Client: What is the target, and where does the binder sit?

Consultant: It is a bacterial single-stranded DNA-binding protein. The site is mostly β-strands and adjoining loops, mixing hydrophobic and positively charged side chains.

Client: Here is the target sequence: MINRVFLLGNLGSDPKIKYTRDGLIMVVLRLATNEFIRQNGSYKKITDWHTVLAFGKLAEFCSNHLKKGDRIFVEGKLRSSTFEFDNKIIKASSVVARAIKIIPRSAQKEEFSYIETQRDGLELSKNGVVSEEFPHAEIESEEEEIFDIF

And the starting binder: DSERAMTLMALLFPMVFRLEDAIREGKDPKKAAALKNRTERILERNYLIPKNPEVANLEPQSMEETIKQAFEIHEQLQAILNQ

The predicted pose of the binder on its target:
């Protein structure tokens, strides 16, 4: 049986850092993935939000190196839970990370050779430069204002 | 213990994120902030304190009570989001 999830996306917030009672570090990441679909000759962006959990050394890495806006690759496994109370149900899913890699801005630029889409409010550092651009022909890099989408 | 932590984070943190969104979007931000603080206290009670093992003497809630509180928060969150 196989349970593996692979995500390539951008952090919507700084990592949330927590500790268990016995001192294990844990991190919660809110990760956005975008998909562009073609409808009626135009493109629509669909954004999915993922909750990514990391523990131990991986959580330490996240807490020391990640910030809002960073582009990361995640390998992990899907965890699903169902909660019931008073005839009501909450379903929750998360990805328990096994590996996380930061995608440097130079590699992102090579993929689509266009810059700028999420620099606002984000620091630009030469290490792990925060920006995401998709292939220019397929992605509306200026849509953050007009589509504001989601 | 890690299983409990994963379960609670998977249940509570999506609500924290949506409450942060509501505050940012101006959807009843005062109520959303109070509800976010309540959610974070549940997390702290159960295990989640910033690098401070002295709180290890706090007694954790039962999972049943924690889930009950999460449902209460979830309903109030939905009310905020549906305004």
């Amino acid at each position: 049986m196989i349970n593996r999830v692979f995500l390539l996306g951008n952090l919507g917030s700084d990592p949330k850092i927590k500790y268990t009672r016995d001192g294990l570090i844990m991190v919660v990441l809110r990760l956005a993935t975008n998909e562009f679909i073609r409808q009626n000759g135009s493109y629509k962006k669909i954004t999915d939000w993922h909750t990514v959990l990391a523990f131990g050394k991986l959580a330490e890495f996240c807490s020391n190196h990640l910030k809002k806006g960073d582009r990361i690759f995640v390998e992990g496994k899907l965890r699903s839970s169902t909660f019931e109370f008073d005839n009501k149900i909450i379903k929750a899913s998360s990805v328990v990370a096994r590996a996380i890699k930061i995608i440097p801005r130079s590699a992102q630029k090579e993929e689509f050779s266009y810059i700028e889409t999420q620099r606002d409010g984000l620091e630009l550092s030469k290490n792990g430069v925060v920006s995401e651009e998709f292939p220019h022909a397929e992605i509306e890099s200026e849509e953050e204002e007009i589509f504001d989408i989601f | 213990d890690s299983e409990r932590a994963m379960t609670l984070m998977a249940l509570l943190f999506p609500m924290v994120f949506r409450l942060e969104d509501a505050i940012r979007e101006g959807k009843d931000p005062k109520k959303a902030a109070a509800l976010k603080n309540r959610t974070e206290r549940i997390l702290e009670r159960n295990y989640l304190i910033p690098k401070n093992p002295e709180v290890a003497n706090l007694e954790p809630q039962s999972m049943e009570e924690t889930i009950k509180q999460a449902f209460e928060i979830h309903e109030q969150l939905q009310a905020i989001l549906n305004q």

Consultant: That three-helix binder is our first reference, the best design so far, against which each step is judged. All structures and outcomes here are computed predictions, untested by experiment.

Client: Give me a call on L11I with F13I: keep, cut or indifferent?

Consultant: Cut; predicted binding worsens sharply. Binder Ile11 retains leucine's contacts with target Phe83 and Ile90 and adds Ala92. Ile13 holds target Val28 but loses the ring's contacts with Lys16 and Lys18. Isoleucine's branching near the backbone may suit this helix poorly, but neither swap is isolated.

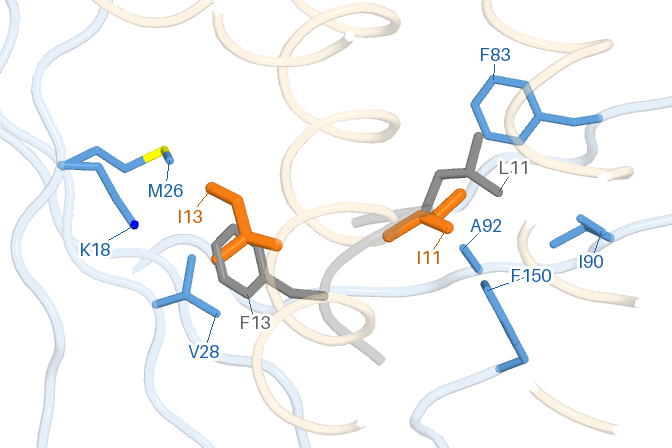
L11I and F13I near target Val28, Phe83 and Ile90, with old side chains gray, new ones orange and target residues blue. Dashes in these pictures mark polar contacts in a single prediction; the text follows the consensus of the predictions, so the two can differ.

Client: Summarise what L48S does to binding.

Consultant: Predicted binding is essentially unaltered. Binder Leu48, in a loop, rests against target Lys18, while serine only grazes Tyr19. That leucine contact seems dispensable.

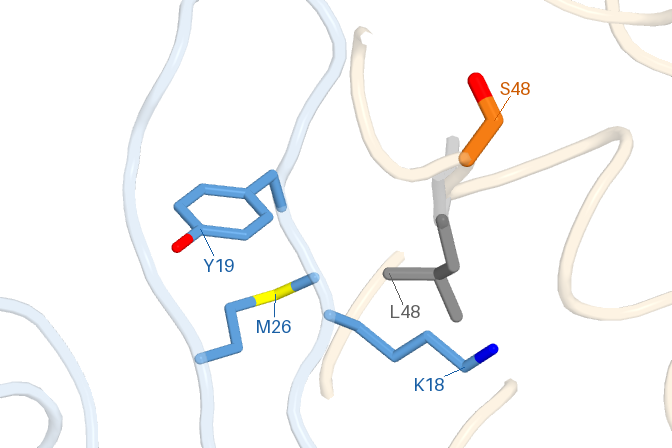
L48S beside target Lys18 and Tyr19.

Client: Is F13E bad news for binding?

Consultant: No, the prediction is neutral. Binder Phe13 lies against target Lys16, Lys18 and Val28. Glutamate keeps the valine contact and forms salt bridges with both lysines, so charge pairing plausibly compensates for the ring.

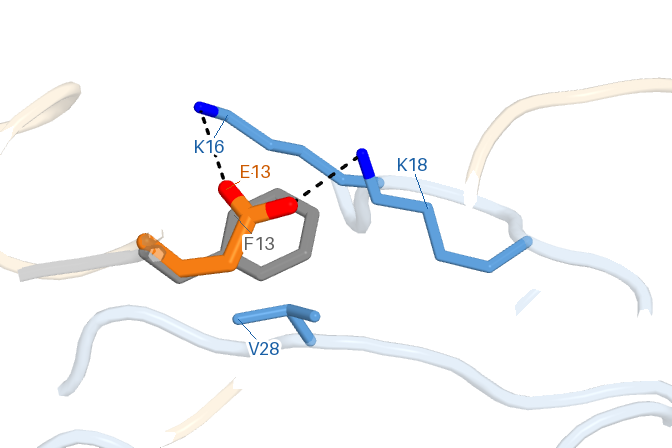
F13E with target Lys16, Lys18 and Val28.

Client: Your call on F13W with E20R?

Consultant: Cut; modelled binding worsens. Binder Trp13 keeps target Lys18 and Val28 but loses Lys16. Arg20 gives up glutamate's salt bridge to that lysine and sits near target Arg30. Repulsion is plausible, though the tryptophan could also contribute.

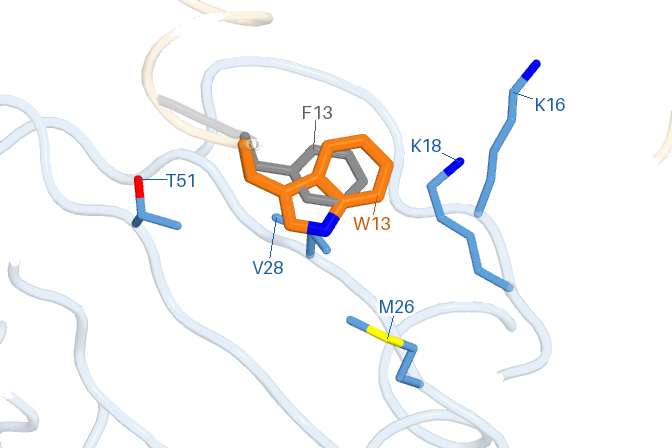
F13W near target Lys16, Lys18 and Val28.

Client: What is the consequence of K51E?

Consultant: Little change in expected binding. Binder Lys51, in a loop, has no lasting target contact, and glutamate merely brushes target Lys18, probably too remotely to matter.

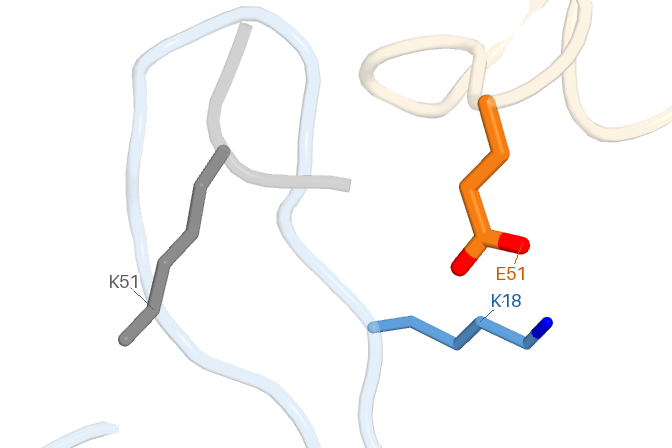
K51E near target Lys18, with the old binder overlaid on the new pose.

Client: Does A56E with L58Q hurt?

Consultant: No, predicted binding holds level. Both binder loop positions lose backbone hydrogen bonds to target Arg21: Glu56 just skims it and Gln58 has no stable contact. Those bonds appear expendable.

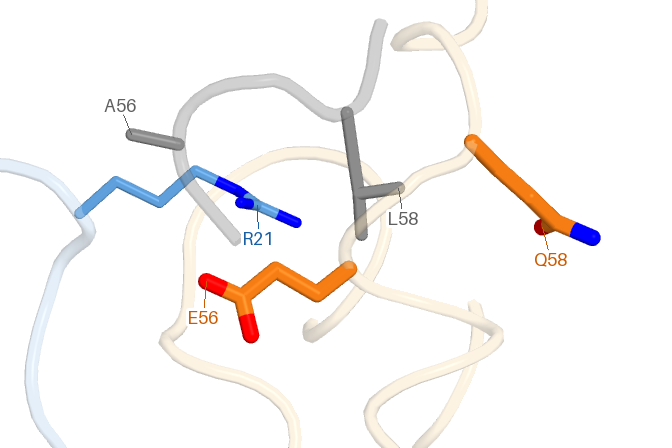
A56E and L58Q near target Arg21, with the old binder overlaid on the new pose.

Client: Keep, cut or indifferent on L11I with F17L?

Consultant: Cut; computed binding falls steeply. Binder Ile11 keeps target Phe83 but trades Ile90 for Ala92. Phe17 spans target Lys16, Val28 and Arg30, whereas the smaller leucine reaches only Arg30. L11I now features in two large drops, making it suspect, although the lost ring could explain this one.

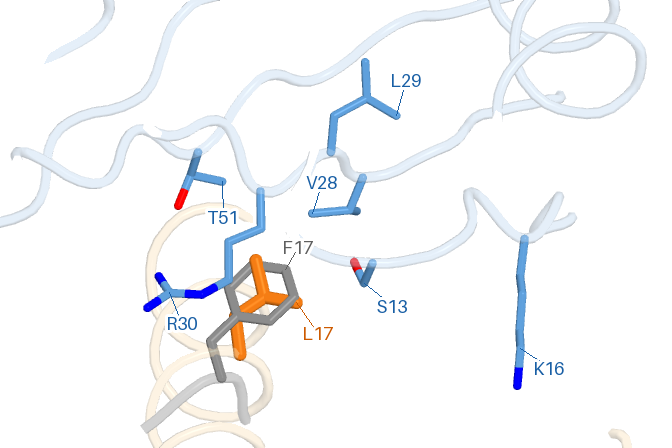
F17L near target Lys16, Val28 and Arg30.

Client: Sum up E75Q for me.

Consultant: Reduced binding is predicted. Binder Glu75, on helix 3, lies against target Lys88 and forms a salt bridge with it. Glutamine, similar in size but neutral, hardly reaches the lysine. This lone swap suggests the charge matters.

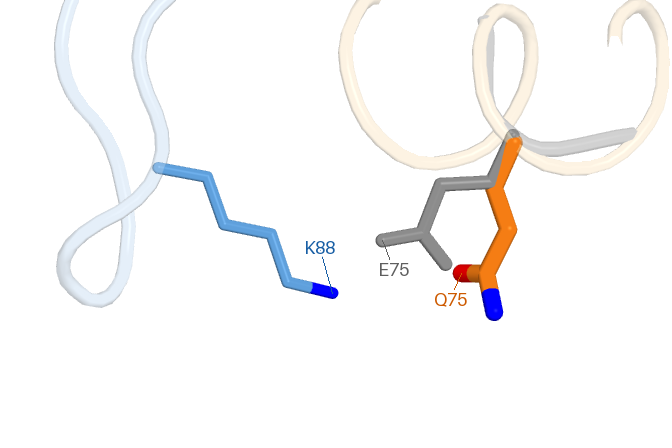
E75Q beside target Lys88, with the old binder overlaid on the new pose.

Client: Is Y47E with F71E bad news?

Consultant: Yes, predicted binding suffers badly. Binder position 47 loses its contact with target Met26. Phe71 nestles among target Phe83, Glu84, Phe85, Lys88, Ile89 and Ile90; glutamate keeps only Lys88, adding a salt bridge. Putting charge on that largely hydrophobic patch probably costs heavily, but Y47E may share the blame.

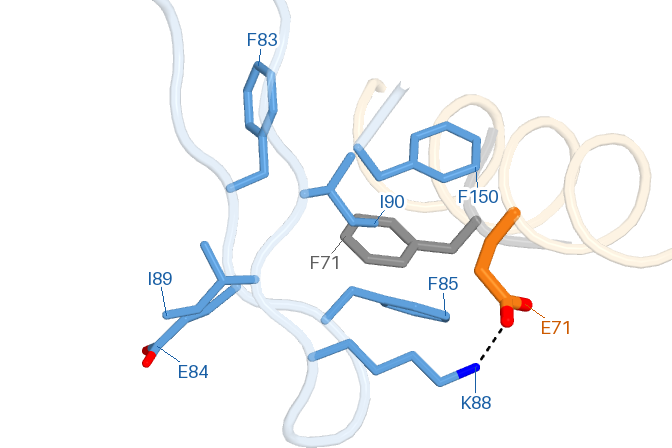
F71E by target Phe83, Phe85, Lys88 and Ile90.

Client: What's the call on E3M with F71Y?

Consultant: Cut; expected binding worsens. Binder Met3 loses glutamate's salt bridge to target Arg79. Tyr71 retains target Phe85, Lys88 and Ile90 but loses Phe83, Glu84 and Ile89. The hydroxyl may unsettle the ring, though either swap could be responsible.

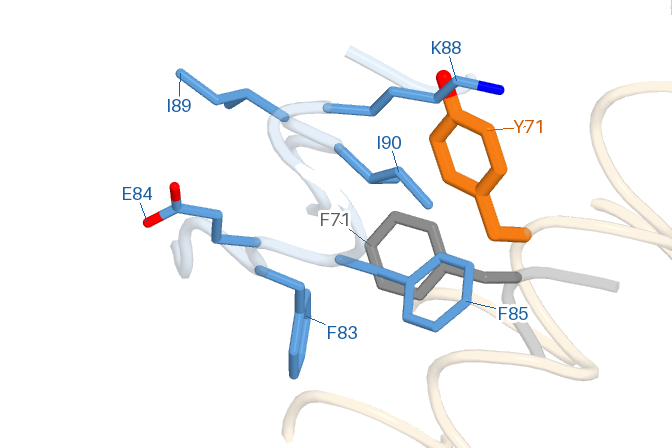
F71Y among target Phe83, Phe85, Lys88 and Ile90.

Client: How would you summarise H74V?

Consultant: Modelled binding stays about the same. Binder Val74 keeps histidine's contact with target Ile90 and adds Phe147 and Ile149 near the chain's end. The contacts don't explain why no gain follows.

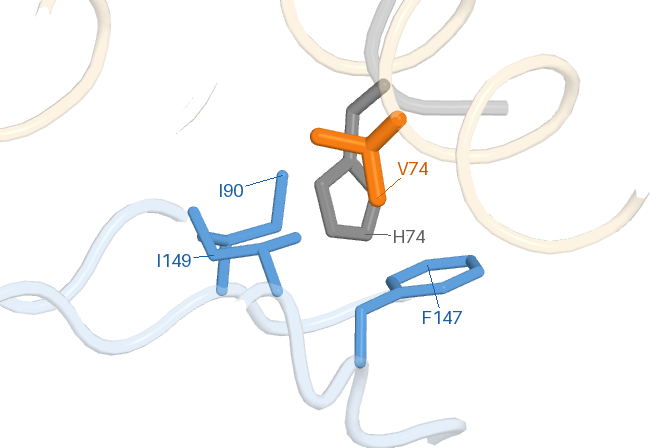
H74V with target Ile90, Phe147 and Ile149.

Client: Does binding suffer with A56K?

Consultant: No, the forecast is neutral. Binder Ala56's backbone hydrogen bond to target Arg21 disappears, and lysine finds no regular partner. This loop position seems to tolerate either charge.

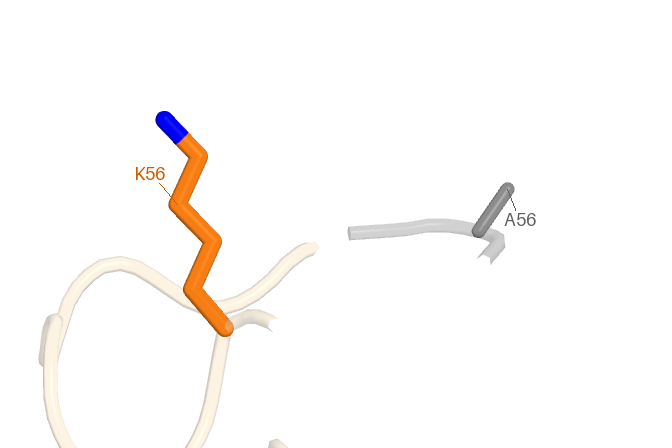
A56K, with the old binder overlaid on the new pose and no target residue close enough to draw.

Client: Give me a call on I49V.

Consultant: Indifferent; predicted binding is flat. Binder Ile49 only grazes target Tyr19, while valine settles against it and makes a backbone-to-backbone hydrogen bond. The closer fit brings no evident benefit, so the reference remains the starting design.

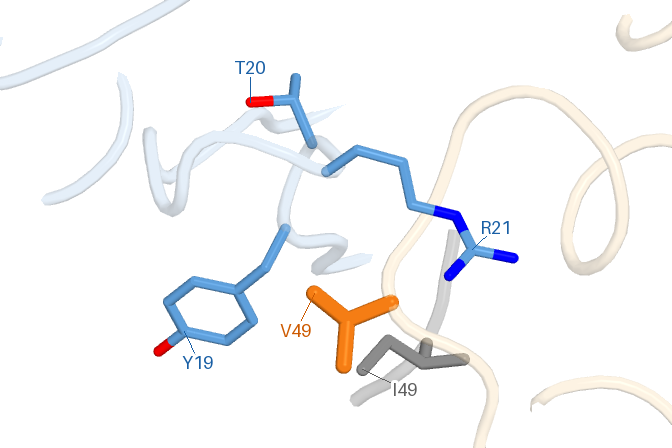
I49V beside target Tyr19, Thr20 and Arg21.

Client: Summarise the consequence of Y47F.

Consultant: Enhanced binding is predicted, and this becomes the reference. Binder Tyr47, on helix 2, leans on target Met26; Phe47 instead makes a backbone-to-backbone hydrogen bond with target Arg21. The side chain cannot make that bond itself, so losing the hydroxyl presumably helps the backbone settle there.

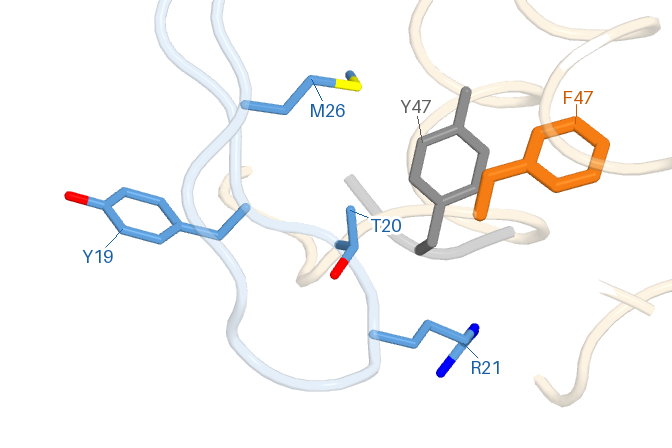
Y47F near target Arg21 and Met26.

Client: Is E3Q with N46F bad news?

Consultant: Yes, computed binding falls below the Y47F reference. Binder Gln3 loses the salt bridge to target Arg79, and Phe46 loses asparagine's faint touch on target Arg21. Both steps removing Glu3 fare worse, suggesting its charge helps, though neither isolates it.

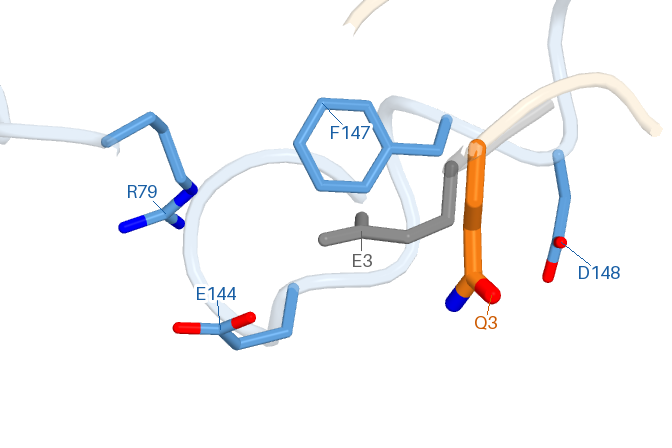
E3Q near target Arg79, Glu144 and Asp148.

Client: Keep, cut or indifferent on F17R with L48I?

Consultant: Cut; predicted binding drops steeply. Binder Arg17 loses the ring's contacts with target Lys16 and Val28 and presses against the like-charged Arg30. Ile48 trades target Lys18 for a backbone hydrogen bond with Tyr19, and the whole binder shifts. Since position 48 tolerated serine, F17R is the likelier cause.

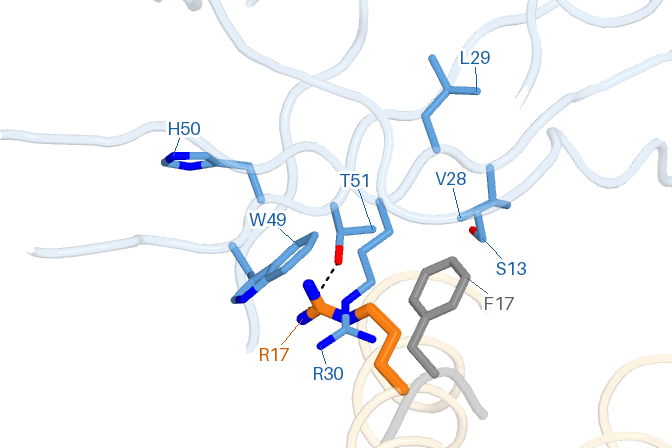
F17R near target Val28, Arg30 and Thr51.

Client: And the binding consequence of M6L with P14D?

Consultant: Enhanced, by prediction, so both swaps join the reference. In the Y47F design, binder Met6 touches target Phe55; leucine reaches Leu53 and Phe150 too. Position 14 only brushes target Thr51 before and after, but binder Arg4 gains a hydrogen bond to target Thr82's backbone. Leucine may fill its hydrophobic patch better, and removing proline may regularise helix 1; the two effects cannot be separated.

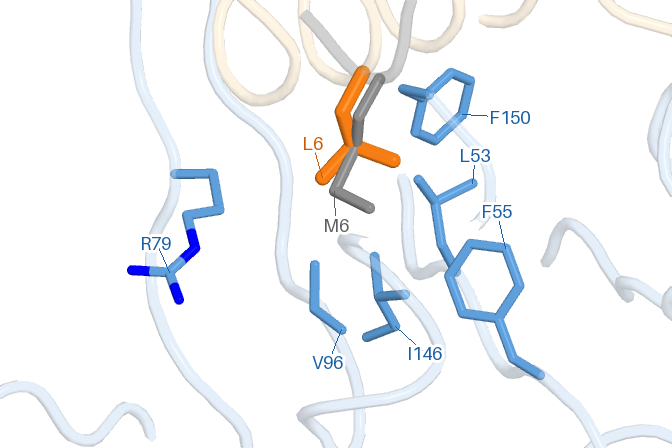
M6L among target Leu53, Phe55 and Phe150.

Client: Which design comes out best overall?

Consultant: The one carrying M6L, P14D and Y47F. It is predicted to bind far better than the start, with a confidently modelled interface.

Its sequence is: DSERALTLMALLFDMVFRLEDAIREGKDPKKAAALKNRTERILERNFLIPKNPEVANLEPQSMEETIKQAFEIHEQLQAILNQ

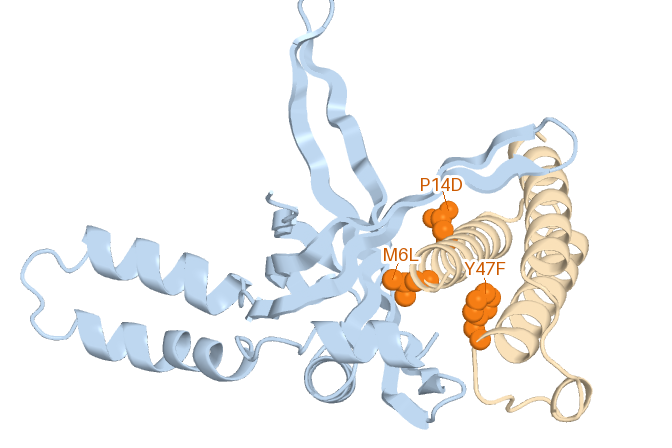
The final complex, with the target pale blue, the binder pale orange and side chains that differ from the start as orange spheres.

Client: So what does this target want from a binder?

Consultant: The predictions favor hydrophobic contacts from helices 1 and 3, flanked by acidic side chains. That means binder Phe71 on the patch around target Phe83, Phe85 and Ile90, with Leu11 nearby, and Phe17 across target Lys16, Val28 and Arg30. They also favor Phe47 beside target Arg21, and Leu6 against target Leu53 and Phe55, at least together with Asp14.

Among the charges, binder Glu75 pairing with target Lys88 has the clearest support. Glu20 facing target Lys16 looks worth keeping, as does Glu3, although its salt bridge is absent from the final model. Binder position 13 accepts phenylalanine or glutamate, while 48, 49, 51, 56, 58 and 74 tolerate the swaps tried.

The predictions argue against neutralising binder Glu75 and, on evidence from paired swaps only, against isoleucine at 11, replacing either ring at 17 or 71, and positive charge near target Arg30. Extra contacts alone do not guarantee better predicted binding.